# Designing an antibody against a STAS domain-containing protein

An arginine projects from a helix of the target, a STAS domain-containing protein, offering a positive charge among hydrophobic neighbors. The binder is an antibody Fv. All structures here are predictions, and every effect on binding is computed from their interfaces, not measured.

Target: MDQEHFTISSQPCRLNPDGIRECLILLTGEVDLAARDELRDTLLAVIDRERPDQLVVDLAEVTFLDSEAIGALLDGYLATLITRTVFQLTNANTMIRRVLQILDLQELLCPGS

Starting design: VH: EVQLVESGGGLVQPGGSLRLSCAASGFNFSRSQMHWVRQAPGKGLEWVGWILIHFGYTDYADSVKGRFTISADTSKNTAYLQMNSLRAEDTAVYYCARENGALDYWGQGTLVTVSS VL: DIQMTQSPSSLSASVGDRVTITCRASQDIDDELAWYQQKPGKAPKLLIYSADNLRSGVPSRFSGSGSGTDFTLTISSLQPEDFATYYCQQNEEYPLTFGQGTKVEIK

Structure prediction before any mutation:
């Protein structure tokens, strides 16, 4: 498989059945230094403008994460602690789960409170 | 075309050392996970260890931990298995394999014989 | 460590037979299971990943099923080229572990 690019797509925020406002960001491809600034800015903008109860980053189509991209995700996570937004990464493949586990970040795969 | 080619196998005495190489081509080596798996003659498959190349992280089976070291050289697209303090039970065909959801490509294997 | 137990360890079958091989994990591995085929003198070849996903290029007579602890590889109509040893392997946690293998022989 030839993975030469990434995408970052913020979806319209929605009110789920539990009454929780949830925003979803979809990532695809090889998410690395080339994506870092856009990812950080997208996360921070959604948090600031939408003020969601939960922010979910969907990794189902992500084939690679490096330390620069993880740094951007952590910047978003730290911002959600200030706004009391629940931050969650979902649908990570086995390699991504191993990367997060090695960096002691596996907690991001579970809903926090 | 993905290709993995192991080399460096041979006959070595107990307590000796040997380095195996796994030359890789046809995929993004630096962003890959590579495994070593061995098979003793007439026996099943045994996982030896792994490297997450970009980050340089490794892990090993208990049976080889402390004696074997996995490394990679991204400038040569080559993974290595350094085997020290070799024992008779290390005699096996050694394969390198790429992981992409599972071990989807394997080399042809290289035989290591540890015998007096 | 997660132990993988295959059954049977060997079987004899004729061309055209339906063949079923089972694999049991000592703990829940969700769907993190792969099946490999190995012929004498050759490296293993991936058939099935994530329990039930057929690798591209593998004949559709091969299928996988199961989740949790119990998994099955099925060959719906055995062909002459399918006489080989088959291994399951869990990819849930390190160390990665294989079943002991199932040898499928001509009857």

H: and L: mark the antibody's heavy and light chains, each numbered sequentially; unprefixed residues belong to the target.

That arginine, R98, starts with a salt bridge to H:E99 and hydrogen bonds to H:Q33, L:N91 and L:Y94. Nearby, M95, V99, I102 and L103 meet CDR-H2, while the loop residues E30 and D32 pair with H:R31. Each mutant is built from and compared with the baseline, the best design so far.

## Q to D at position H:33, Y to N at H:57

The modelled interface deteriorates, and the baseline stays. H:D33 keeps the M95 contact and turns a hydrogen bond with R98 into a salt bridge, but H:N57 retains only I102, losing L103. Lost hydrophobic cover or the cost of burying a charge may outweigh the new pairing.

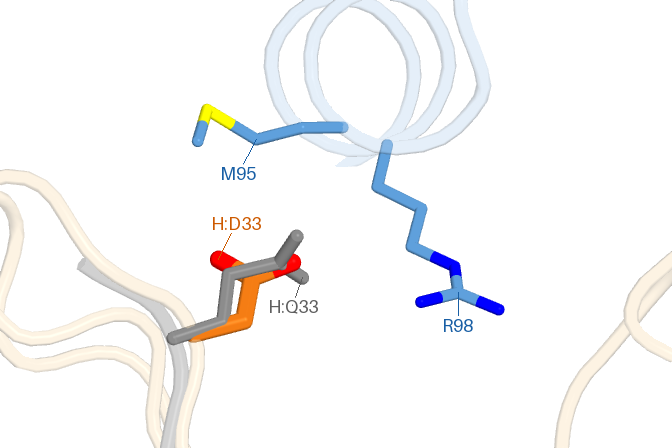
Q to D at H:33 beside M95 and R98, with the old side chain gray, the new orange and target residues blue. Each close-up shows one of several predicted models, with close polar atoms joined by dashes; the discussion ignores those that don't recur across predictions.

## F to Y at position H:55, Y to F at H:57

The calculation is essentially indifferent, so neither mutation is kept. H:Y55 still lies against D66 and V99, adding S67 packing and hydrogen bonds to the L65 and S67 backbone. H:F57 adds V99 to I102 and L103. The new bonds may only repay the cost of displacing water.

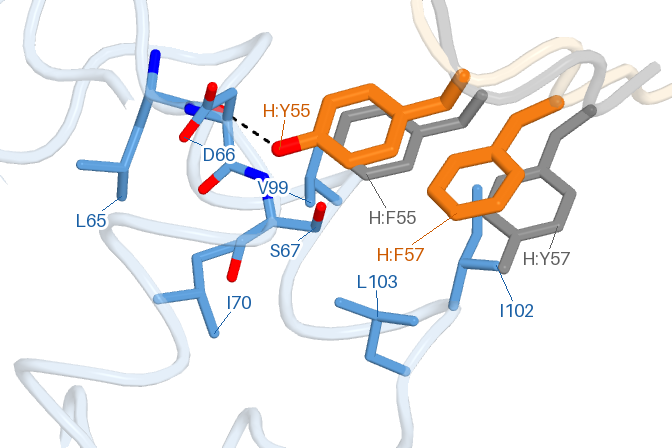
F to Y at H:55 and Y to F at H:57 near L65, S67, V99 and I102.

## Y to V at position H:57, E to Y at H:99

This mutant is strongly disfavored and discarded. No reliable pose emerges, so explanations rest on the old contacts: valine has less reach toward I102 and L103, and tyrosine cannot replace the charge facing R98.

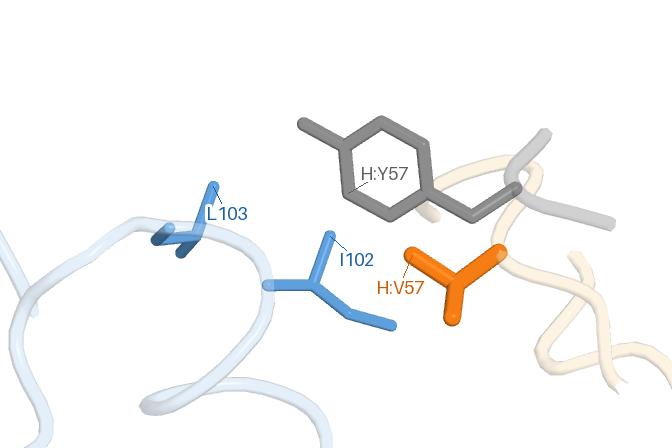
Y to V at H:57 with I102 and L103.

## E to L at position H:99, Y to R at L:94

The modelled interface deteriorates sharply, and the baseline stands. Both original residues bond to R98. Removing an acid and adding a positive charge could repel it, though the mutant's placement is uncertain.

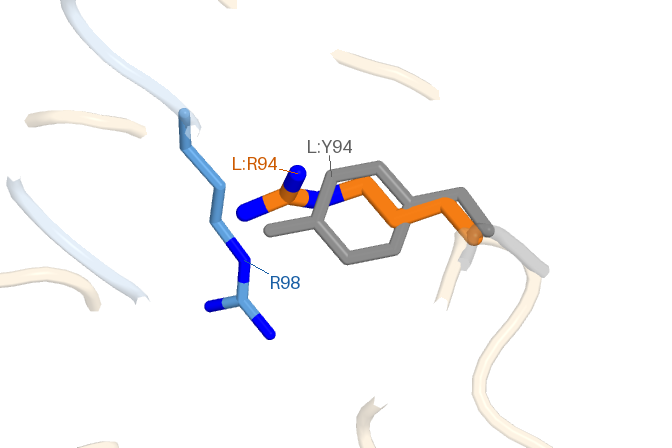
Y to R at L:94 near R98, overlaid on the baseline pose.

## R to L at position H:31, L to D at H:52

The calculation strongly disfavors this pair, which is dropped without a trustworthy pose. Leucine cannot form the salt bridges of H:R31 to E30 and D32, while aspartate puts charge where H:L52 meets hydrophobic M95. Either could be costly.

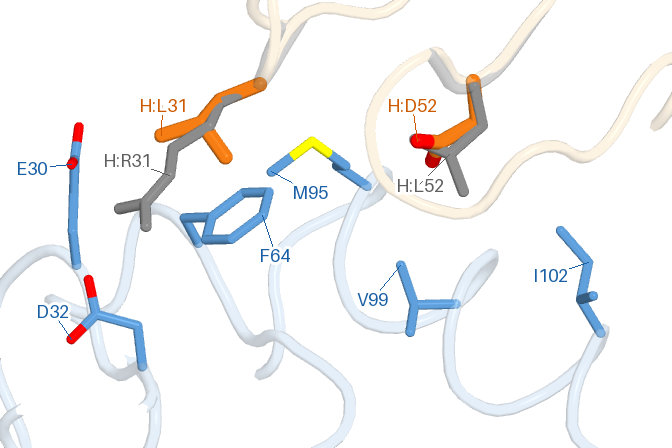
R to L at H:31 and L to D at H:52 near E30, D32 and M95, overlaid on the baseline pose.

## H to Y at position H:54, Y to Q at L:94

The modelled interface improves, making this the baseline. H:Y54 rests against F64 and D66 as histidine does, whereas L:Q94 loses tyrosine's hydrogen bond and only grazes R98. The larger ring at H:54 may cover the loop better, but the two effects cannot be separated.

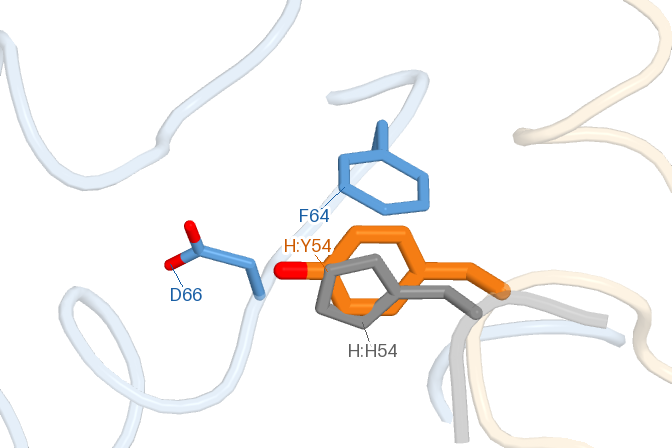
H to Y at H:54 with F64 and D66.

## Y to F at position H:57, E to D at L:32

The prediction hardly moves, and the baseline stays. Either ring contacts I102, and either acid pairs with R97, suggesting that the hydroxyl and the acid's length matter little here.

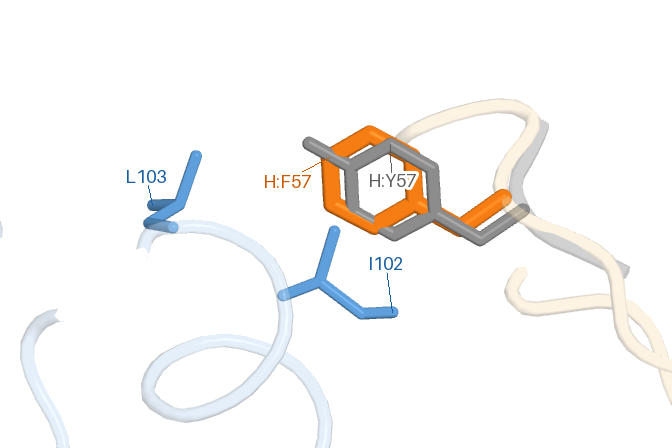
Y to F at H:57 with I102 and L103.

## A to G at position H:102, E to D at L:32

This mutant comes out about level and is not adopted. Neither residue at H:102 touches the target consistently, and L:D32 preserves the R97 salt bridge.

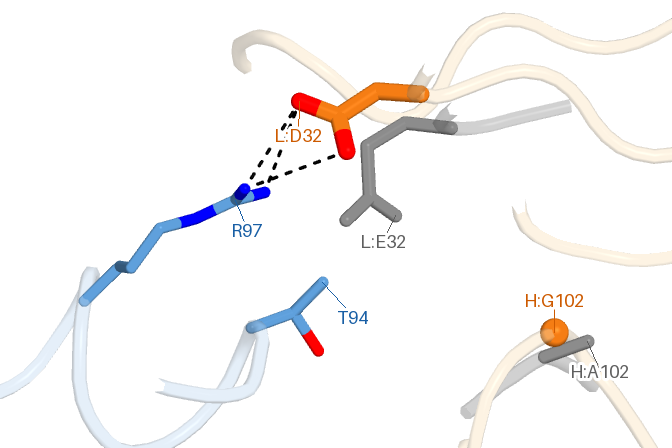
E to D at L:32 and A to G at H:102, with T94 and R97.

## R to F at position H:31, E to Q at H:99

The modelled interface deteriorates badly, so both mutations are dropped. The complex cannot be placed reliably. Phenylalanine might still cover F64 and glutamine might still bond to T94, but the charges pairing with E30, D32 and R98 are gone.

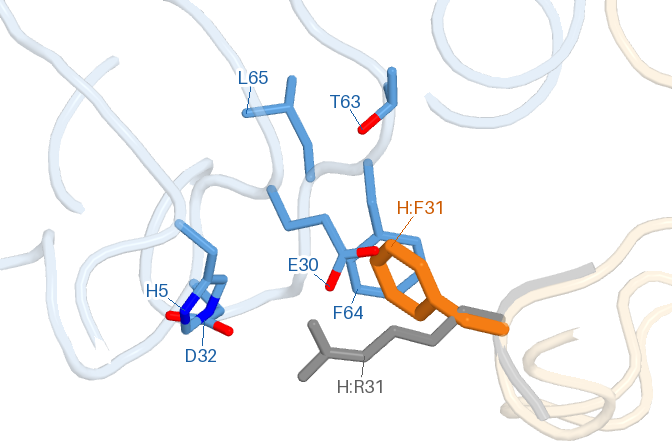
R to F at H:31 near E30, D32 and F64, overlaid on the baseline pose.

## N to K at position H:28, E to V at H:99

The pair is heavily disfavored and set aside, its pose unresolved. H:N28 only brushes E30, whereas H:E99 bonds to T94 and R98. Losing the glutamate is the likelier cause, although that mutation is not tested alone.

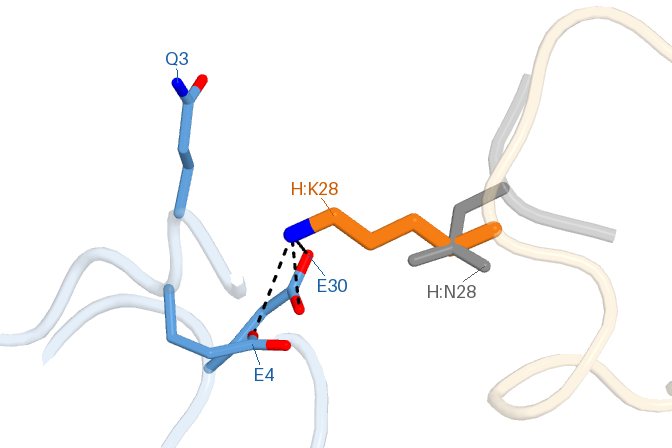
N to K at H:28 with Q3, E4 and E30.

## E to D at position L:32, Q to L at L:94

The calculation favors this mutant, which becomes the baseline. L:D32 maintains the R97 salt bridge, and L:L94 settles against R98, which glutamine scarcely reaches. Leucine plausibly suits the arginine's hydrocarbon stem, though the shorter acid may also contribute.

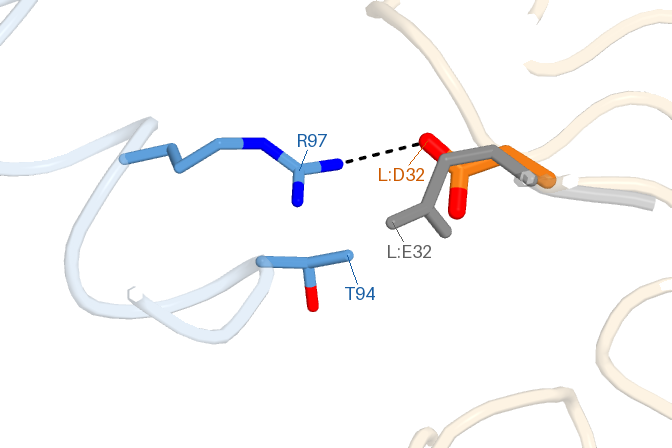
E to D at L:32 with T94 and R97.

## Y to R at position H:54, E to Q at H:99

The modelled interface deteriorates greatly, leaving the baseline in place. With no dependable pose, the probable causes are loss of the ring against F64 and D66, loss of the charge facing R98, or both.

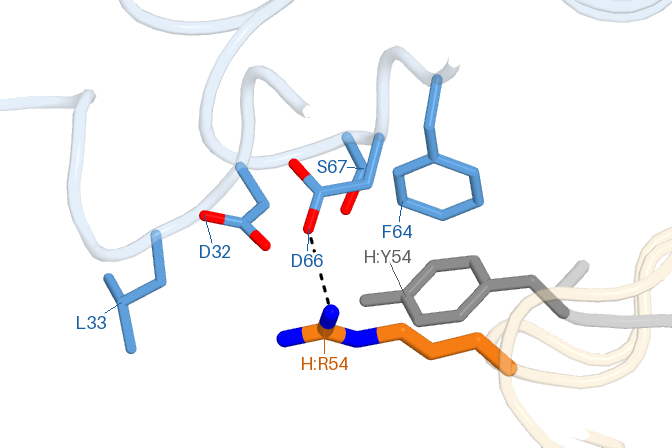
Y to R at H:54 with D32, F64 and D66.

## R to L at position H:31, Y to W at H:57

Strongly disfavored by the calculation, this mutant is dropped. Its contacts cannot be assigned with confidence. Leucine again removes the partner of E30 and D32, and tryptophan may crowd the tyrosine's place against V99 and I102.

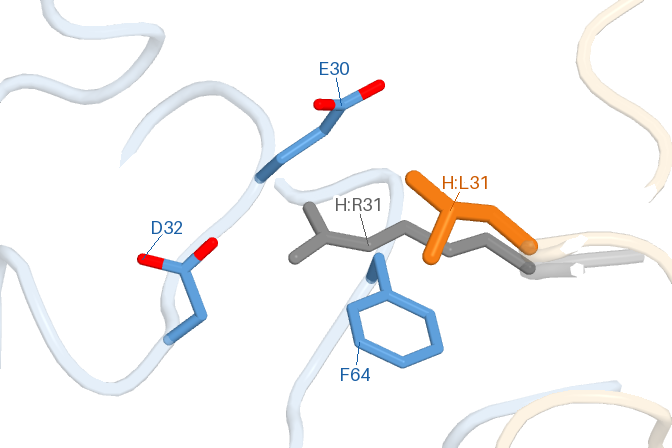
R to L at H:31 with E30, D32 and F64.

## N to R at position H:28, R to K at L:55

The result is a near tie, and the baseline holds. H:R28 replaces a glancing E30 contact with salt bridges to E4 and E30, also leaning on E4. Neither residue at L:55 engages the target steadily. Competition from water may make the new bridges worth little.

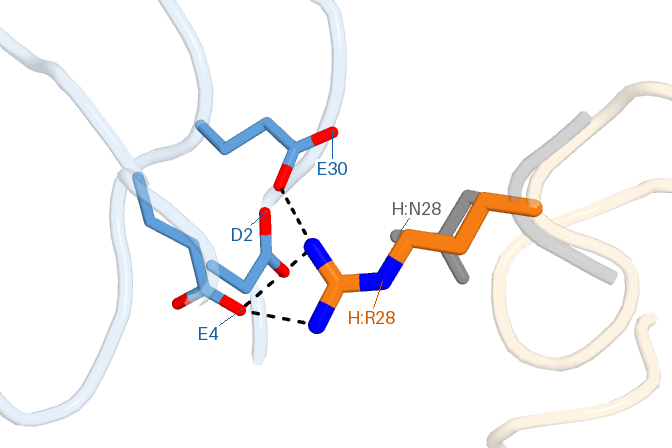
N to R at H:28 with D2, E4 and E30.

## N to R at position H:28, A to G at H:102

The modelled interface holds steady, and neither mutation is retained. H:R28 pairs with E30, while H:102 still lacks a lasting contact. L:N91 now bonds to R98 through backbone instead, an exchange rather than an addition.

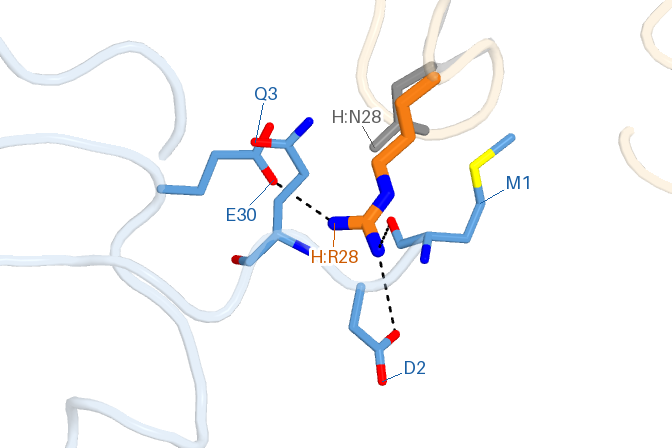
N to R at H:28 with D2, Q3 and E30.

## N to R at position H:28, D to S at L:30

The calculation shows no clear preference, so the baseline remains. H:R28 bridges to E4 and E30, and L:30 makes no persistent contact before or after. The added charge pairs again bring no evident gain.

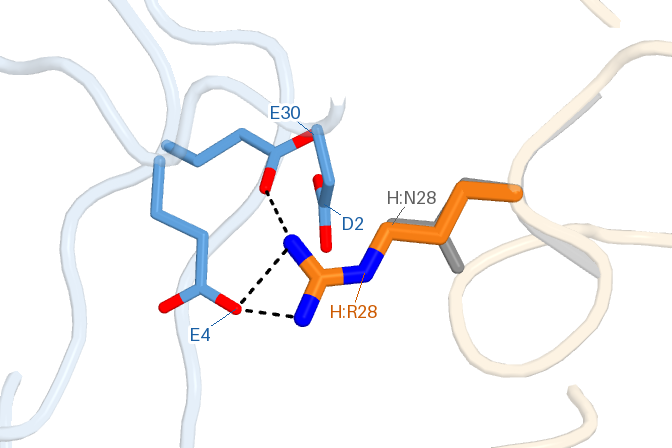
N to R at H:28 near D2, E4 and E30.

## N to R at position H:28, E to D at L:92

The prediction is little changed, and the mutant is not kept. Marginal contacts become salt bridges, H:R28 with E30 and L:D92 with R97, while L:N91 switches to a backbone hydrogen bond with R98. The contacts alone do not explain the flat result.

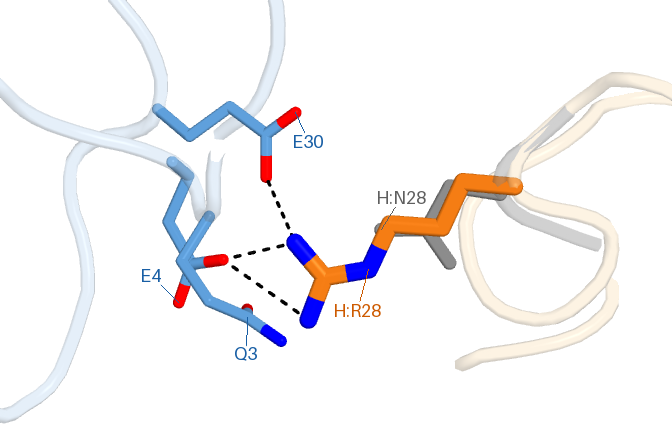
N to R at H:28 with Q3, E4 and E30.

## What the target wants

The best design carries H to Y at position H:54, E to D at L:32 and Y to L at L:94, reached through glutamine. Its modelled interface is confidently predicted and greatly improved over the start.

Final design: VH: EVQLVESGGGLVQPGGSLRLSCAASGFNFSRSQMHWVRQAPGKGLEWVGWILIYFGYTDYADSVKGRFTISADTSKNTAYLQMNSLRAEDTAVYYCARENGALDYWGQGTLVTVSS VL: DIQMTQSPSSLSASVGDRVTITCRASQDIDDDLAWYQQKPGKAPKLLIYSADNLRSGVPSRFSGSGSGTDFTLTISSLQPEDFATYYCQQNEELPLTFGQGTKVEIK

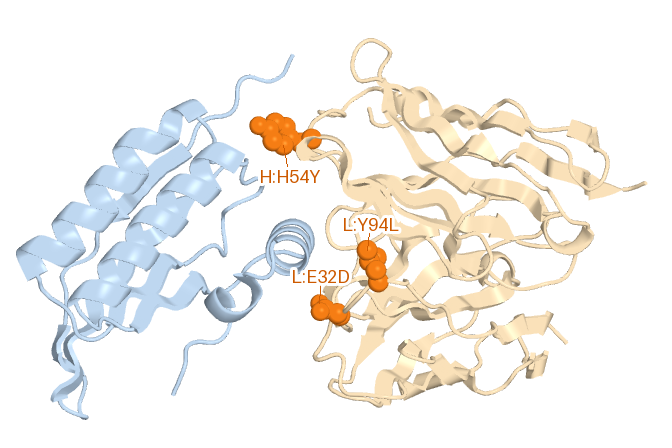
The final complex, with the target pale blue, the binder pale orange and side chains that differ from the start as orange spheres.

The predictions favor surrounding R98 with an acid at H:99, hydrogen-bonding groups at H:33 and L:91, and hydrophobic packing from H:W50 and L:L94. They also favor arginine at H:31 for E30 and D32, and an acid at L:32 for R97. The nonpolar surface suits leucine at H:52 against M95 and aromatic rings at H:54, H:55 and H:57 across F64, V99 and I102.

The main thing to avoid is removing the charge at H:31 or H:99: every such mutant is strongly disfavored, although each carries a second mutation. Small side chains at H:57 likewise appear only in disfavored pairs, and extra salt bridges from H:28 offer no clear gain in predicted binding.